# Side-chain choices in a nanobody against ribosome-binding factor A

This site on ribosome-binding factor A, from the Parcubacteria group, poses a mixed chemical problem. Leucines and phenylalanines lie close to charged side chains and exposed backbone, so a binder has to cover greasy surface while compensating any polar groups it takes out of water.

Target sequence: MSHNAERLASFLGREVTEFLLRHAVMPEGAFFSVSRVLLDNALDKAQVFILIFPDKLAHESFTEIKHSEREVRKYIASRLKRHKIPHIKFVLDTTQTKQVRLEKLLENIENN

Starting nanobody: EVQLVESGGGVVQPGGSLRLSCAASGFTDSSYSMYWYRQAAGIERELIARIASRGGAFYVDSVKGRFTISRDNSENTMYLQMNSLRAEDTGLYYCAKMVEVLPGLYSMIWGQGTLVTVSS

A model of the two together, with the target as the first chain:
């Protein structure tokens, strides 16, 4: 990604996180993280990857988050002073190594 | 450790009123939204109201005009004023709050619930 694309991806990651903290509905016991943002070359589309665990709650949680795609774009438009606001698509992050690492960190904190 | 404790539930006749409280104990970031959910027997827990840190409120259509959400930041307490109660408002009422459990990792915490029964 270009420097402009990297800066926009970082901005989108932070703003989508803030939106989800204010609007997301999560089942009890679910955890989520915005794990990365990928922009196309034209900066027209952004894939926002959401890591959710445990696995048994991931589909339910993601379905709820996915309903908000249109609303998150409106939120981004209100906060980003650009004529061209990327379309936001949520993608469930299925990268198991990231999930296992976060689960281990949570276990270590719980033991203290 | 952050804990949420609901109170104020009870038995009330249709048309009556109740005021629910949700007290947050422990350190909590007041910049995150707080939520009221309800769960009737045999159905999924549903969002009914949300209040932003700066006081902006959202309500689902079934309670709009009858319920009022508010918060008192000095006491770390959220309230739900329920007026014109109906039989279909019967259920277990939960408060909830989004928290950051690790940098960049979030989860919702929930209270134990307080029971509201609207019966003739």
């Amino acid at each position: 990604m270009s420097h402009n694309a990297e800066r926009l991806a970082s901005f989108l990651g932070r703003e989508v996180t803030e939106f989800l903290l204010r609007h997301a509905v999560m089942p009890e016991g679910a955890f989520f993280s915005v794990s990365r943002v990928l922009l196309d070359n034209a900066l027209d589309k952004a894939q926002v990857f959401i890591l959710i665990f445990p696995d048994k709650l991931a589909h339910e949680s993601f379905t709820e988050i996915k309903h908000s795609e249109r609303e998150v774009r409106k939120y981004i438009a209100s906060r980003l002073k650009r004529h061209k606001i990327p379309h936001i698509k949520f993608v469930l992050d299925t990268t198991q190594t990231k999930q296992v690492r976060l689960e281990k960190l949570l276990e270590n904190i719980e033991n203290n | 450790e952050v804990q949420l404790v609901e109170s104020g539930g009870g038995v009330v006749q249709p048309g009556g009123s109740l005021r629910l409280s949700c007290a947050a104990s422990g350190f909590t970031d007041s910049s995150y939204s707080m939520y009221w959910y309800r769960q009737a027997a045999g159905i999924e827990r549903e969002l009914i109201a949300r209040i932003a840190s700066r006081g902006g409120a959202f309500y689902v259509d079934s309670v709009k005009g009858r319920f009022t959400i508010s918060r008192d930041n000095s006491e770390n307490t959220m309230y739900l004023q329920m007026n014109s109660l109906r039989a279909e408002d019967t259920g277990l009422y939960y408060c909830a709050k989004m928290v950051e459990v690790l940098p960049g990792l979030y989860s919702m915490i929930w209270g134990q619930g307080t029971l509201v029964t609207v019966s003739s």

All structures and binding effects here are computed, and none was measured in an experiment. Residues are numbered sequentially along each chain, without an antibody numbering scheme. Every replacement is in the nanobody, and each variant is compared with the parent sequence, meaning the best design up to that point.

## 1. p.Leu105Asp

With p.Leu105Asp, predicted binding is much weaker. In the parent sequence, this CDR3 leucine rests against target Phe31, Phe32, Phe53, Leu102 and Leu106. The variant cannot be placed reliably, probably because a short carboxylate is costly to bury among those nonpolar groups.

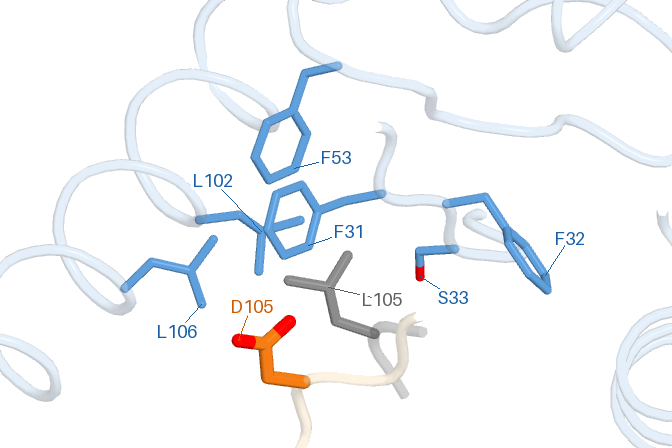
p.Leu105Asp laid onto the parent's pose near target Phe31, Phe32, Phe53, Leu102 and Leu106, with the old side chain gray, the new one orange and target residues blue. In every panel, a dashed line is a polar contact in that particular model; the text counts only contacts that most of the models share.

## 2. p.Val101Phe

The replacement p.Val101Phe is predicted to weaken binding. The CDR3 valine touches target Phe31 and Leu106. A phenyl ring may be too bulky there, although the variant yields no dependable binding geometry to confirm it.

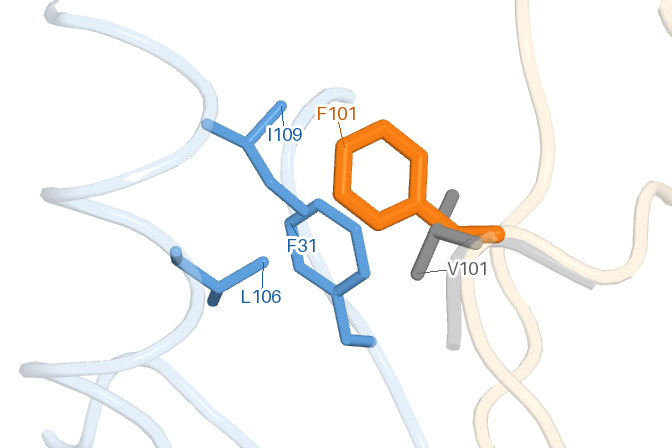
p.Val101Phe beside target Phe31, Leu106 and Ile109.

## 3. p.Ser53Asp

Predicted affinity rises with p.Ser53Asp, which joins the parent sequence. The CDR2 serine has no consistent partner, whereas aspartate forms a salt bridge with target Arg22. Pairing with that positive charge is the likely benefit.

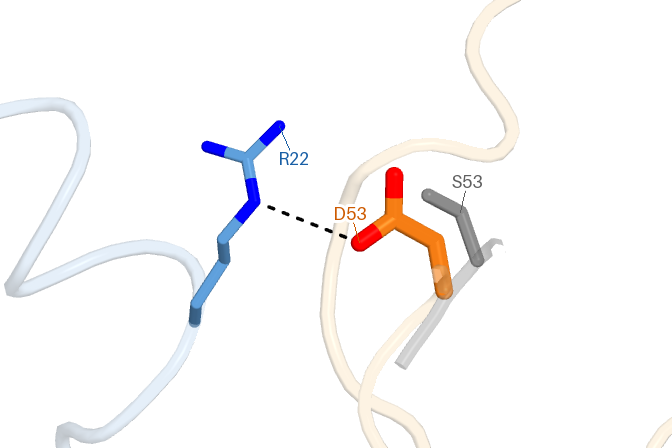
p.Ser53Asp beside target Arg22.

## 4. p.Ser107Met

The p.Ser107Met variant is expected to be a weaker binder. This CDR3 serine hydrogen-bonds to the backbone of target Ala30 and lies against target Phe31. Methionine's placement is uncertain, but it has no hydroxyl to make the same bond.

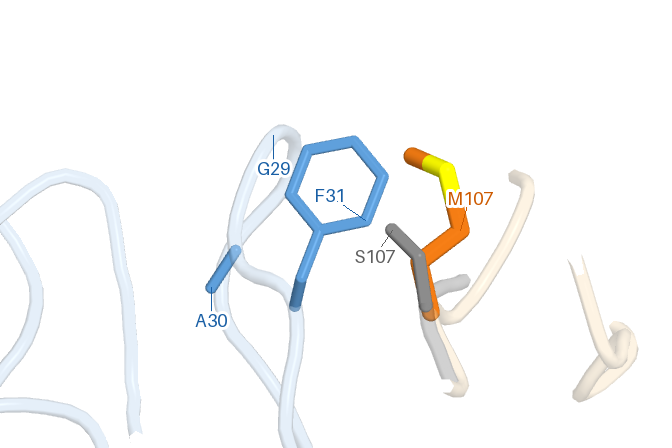
p.Ser107Met with target Gly29, Ala30 and Phe31.

## 5. p.Val101Leu

Predicted affinity falls sharply with p.Val101Leu. Valine's fit against target Phe31 and Leu106 gives way to a complex too uncertain to interpret. Since phenylalanine also loses ground, the position seems to prefer a compact, beta-branched shape. Size alone cannot explain why leucine fares so poorly.

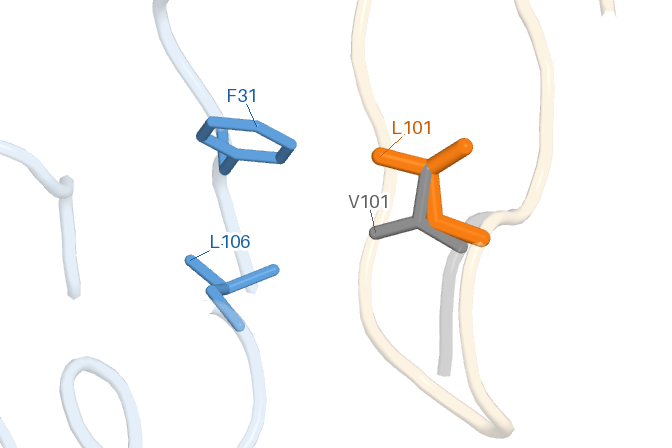
p.Val101Leu near target Phe31 and Leu106.

## 6. p.Tyr106Glu

For p.Tyr106Glu, predicted binding is far weaker. The CDR3 tyrosine covers target Thr17, Leu21 and Phe32, and its backbone hydrogen-bonds to that of Phe32. No trustworthy arrangement emerges for glutamate, which would put a charge on a largely nonpolar patch.

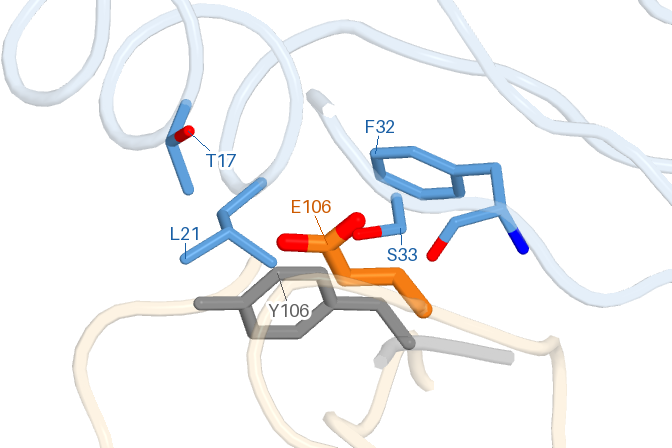
p.Tyr106Glu laid onto the parent's pose, with target Thr17, Leu21, Phe32 and Ser33.

## 7. p.Met98Val

Predicted affinity is lower with p.Met98Val. Methionine extends from CDR3 to target Leu21, Ala24 and Phe32, while valine only grazes Leu21. It is still hydrophobic, but apparently too short to fill the space.

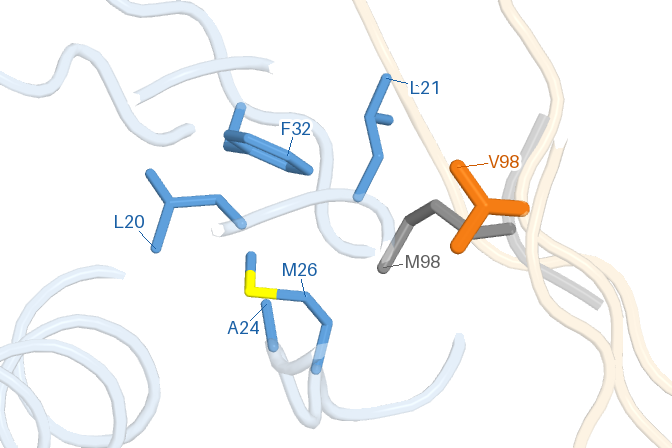
p.Met98Val among target Leu21, Ala24, Met26 and Phe32.

## 8. p.Ser31His

The replacement p.Ser31His leaves predicted binding about the same, so serine stays. Either CDR1 residue makes only glancing contact with target Arg22. Nanobody Arg50 gains a hydrogen bond to the backbone of that arginine, with no evident net benefit.

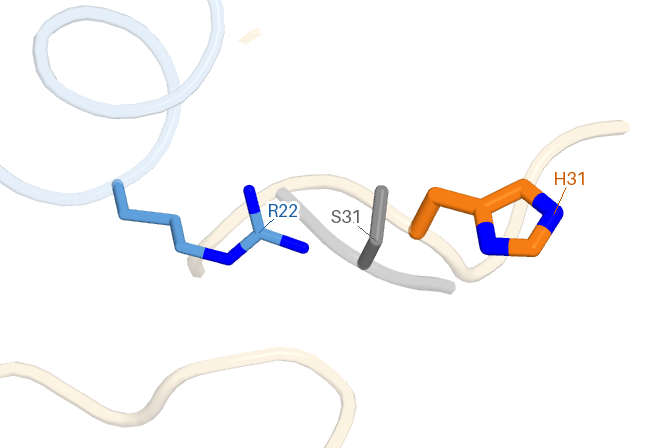
p.Ser31His next to target Arg22.

## 9. p.Ser107Ala

With p.Ser107Ala, predicted binding is weaker. Alanine keeps the contact with target Phe31 but loses the hydrogen bond to the target's Ala30 backbone. Because this replacement removes only the hydroxyl, it suggests that the bond itself matters.

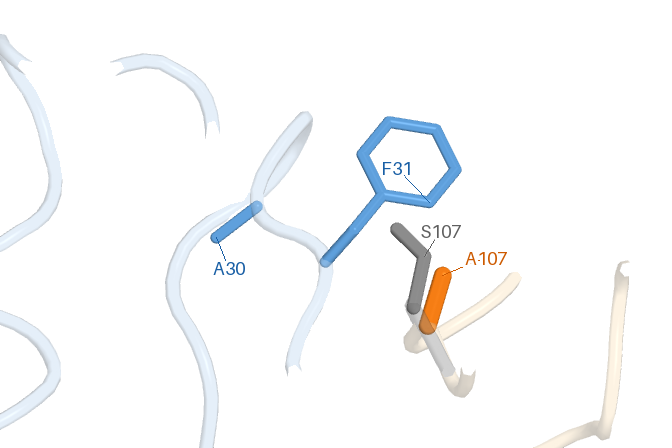
p.Ser107Ala beside target Ala30 and Phe31.

## 10. p.Arg54Pro

Predicted binding is much stronger with p.Arg54Pro, and it is carried forward alongside Asp53. The CDR2 arginine has no lasting target contact, whereas proline sits against target Arg22. That residue also gains a hydrogen bond from nanobody Ser31, contact with nanobody Ala52 and a bond to the nanobody's Asp53 backbone.

Proline may stiffen the loop in a useful shape, and removing a positive charge near target Arg22 may relieve repulsion. This variant cannot separate the two effects.

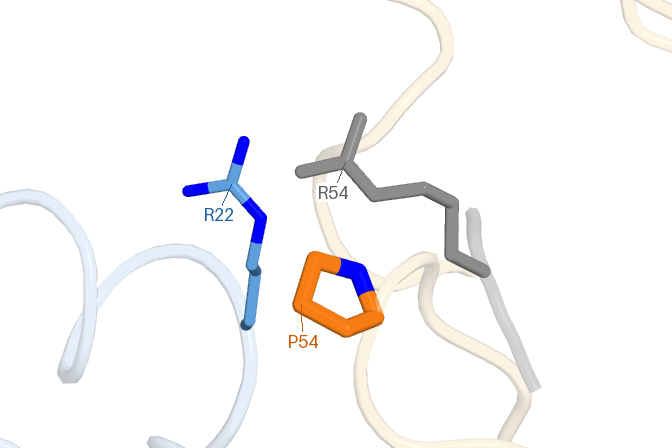
p.Arg54Pro next to target Arg22.

## 11. p.Met98Trp

The replacement p.Met98Trp lowers predicted affinity. Tryptophan retains the contacts with target Leu21, Ala24 and Phe32, reaches Met26 and bonds to the Ala24 backbone, while nanobody Tyr37 picks up target Val25.

However, nanobody Ser31 loses its bond to target Arg22, nanobody Ser33 its backbone bond to target Leu21, and nanobody Met108 its contact with target Met26. The large ring seems to gain local contact by unsettling its neighbors.

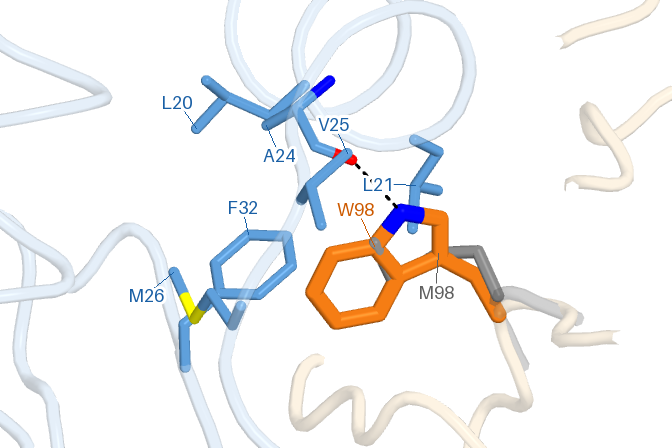
p.Met98Trp among target Leu21, Ala24, Val25, Met26 and Phe32.

## 12. p.Ser107Phe

The p.Ser107Phe variant is expected to be a far weaker binder. The ring touches target Gly29, Ala30 and Phe31, but the hydrogen bond to Ala30 disappears. Nanobody Ser31 and Met108 also lose their links to target Arg22 and Val25, respectively. Added bulk probably compounds the loss of the hydroxyl.

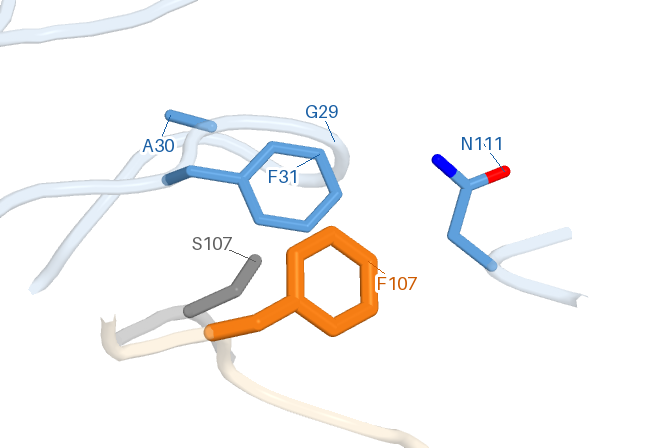
p.Ser107Phe with target Gly29, Ala30, Phe31 and Asn111.

## 13. p.Leu105Lys

Predicted affinity falls steeply with p.Leu105Lys. Leucine's contacts with target Phe31, Phe32, Phe53 and Leu106 vanish, and lysine lies against target Ser33 and Leu102 instead. The nanobody's own Leu102 also loses target Leu106. Together with the aspartate result, this suggests that the patch tolerates neither sign of charge.

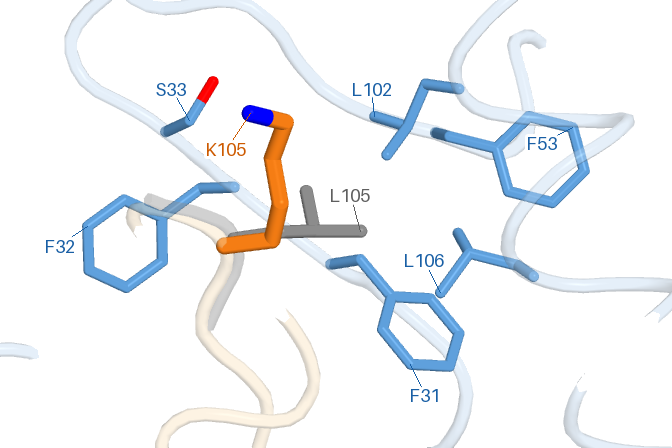
p.Leu105Lys near target Phe31, Phe32, Ser33, Phe53, Leu102 and Leu106.

## 14. p.Met108Gln

The replacement p.Met108Gln is predicted to strengthen binding and enters the parent sequence. The CDR3 methionine touches target Val25 and Met26. Glutamine keeps the Met26 contact and hydrogen-bonds to its backbone, while nanobody Tyr32 gains contact with target Arg22. An amide of similar length plausibly suits this loop because it can satisfy exposed backbone.

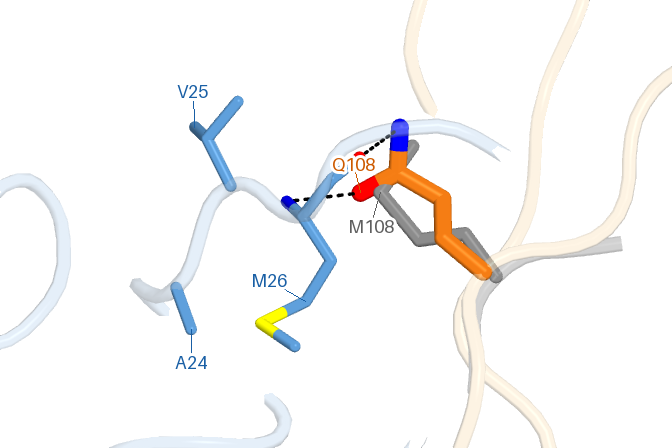
p.Met108Gln beside target Ala24, Val25 and Met26.

## 15. p.Tyr106Phe

Predicted affinity is essentially unchanged by p.Tyr106Phe, and tyrosine is retained. Phenylalanine covers the same target residues, Thr17, Leu21 and Phe32, and preserves the backbone bond to Phe32. The ring appears to matter much more than its hydroxyl.

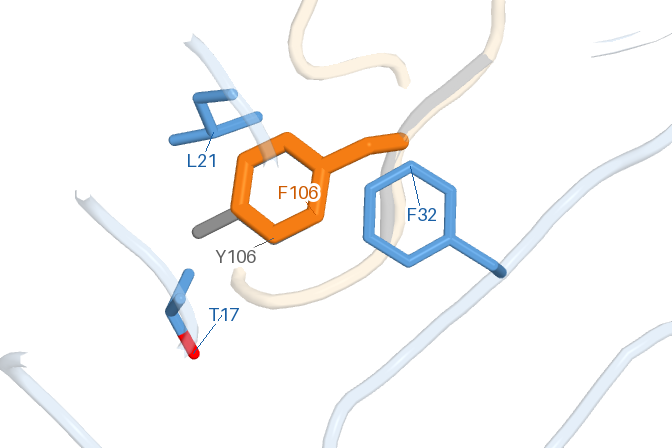
p.Tyr106Phe with target Thr17, Leu21 and Phe32.

## 16. p.Gly104Leu

With p.Gly104Leu, predicted binding holds about level, so the parent sequence keeps glycine. Both residues hydrogen-bond to target Ser33 through the CDR3 backbone. Leucine adds no contact, which may explain the indifference.

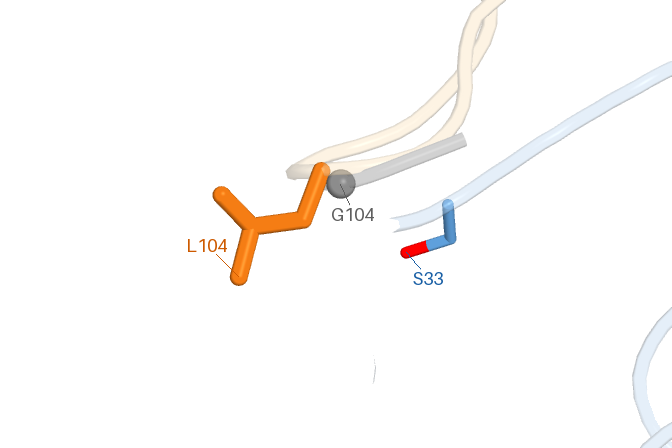
p.Gly104Leu next to target Ser33.

## 17. p.Tyr35Arg

The replacement p.Tyr35Arg is predicted to weaken binding greatly. Arginine preserves this CDR1 position's bond to the target's Ala24 backbone but loses tyrosine's packing against target Val25. Nanobody Ser31 and Tyr32 also let go of target Arg22, and nanobody Arg50 loses its bond to the target's His23 backbone. A flexible cation in place of the ring likely disturbs this whole network.

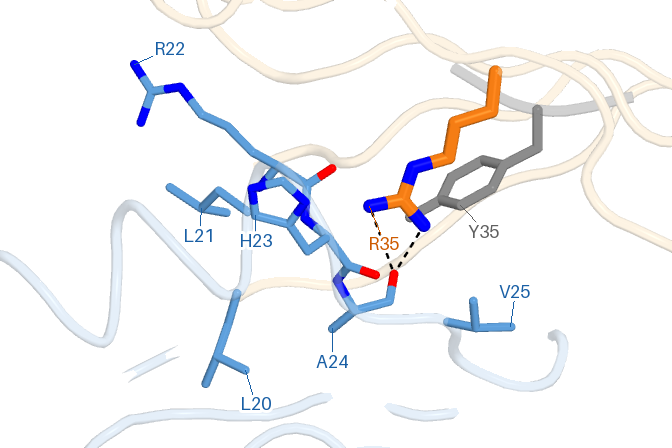
p.Tyr35Arg near target Leu21, Arg22, His23, Ala24 and Val25.

## What the predictions favor

The best design combines p.Ser53Asp + p.Arg54Pro + p.Met108Gln. Its predicted binding is much stronger than that of the starting nanobody, and its interface is modelled with confidence.

Final sequence: EVQLVESGGGVVQPGGSLRLSCAASGFTDSSYSMYWYRQAAGIERELIARIADPGGAFYVDSVKGRFTISRDNSENTMYLQMNSLRAEDTGLYYCAKMVEVLPGLYSQIWGQGTLVTVSS

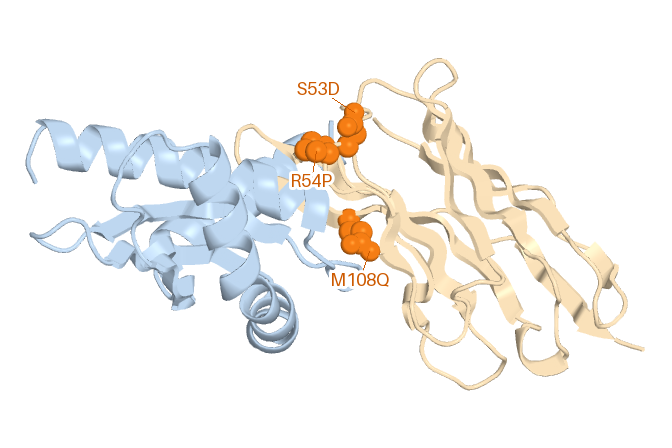
The final complex, with the target pale blue, the nanobody pale orange and side chains that differ from the start as orange spheres.

Against the target's nonpolar surface, the predictions favor closely fitted CDR3 side chains: leucine at 105, compact valine at 101, an aromatic ring at 106 and long, flexible methionine at 98. Along the target's loop, they favor hydrogen bonds to backbone from nanobody Ser107, Gln108 and Tyr35, the last also supplying a ring for packing.

Around target Arg22, they favor aspartate at nanobody position 53 and proline at 54. In the final model Asp53 engages that arginine through its backbone, so the earlier salt bridge may not persist. Nanobody positions 31 and 104 tolerate the replacements tried, without benefit.

The changes to avoid, on these predictions, are charge at nanobody position 105, glutamate at 106, arginine at 35, larger side chains at 101, a much shorter or bulkier residue at 98, and loss of the small hydroxyl side chain at 107.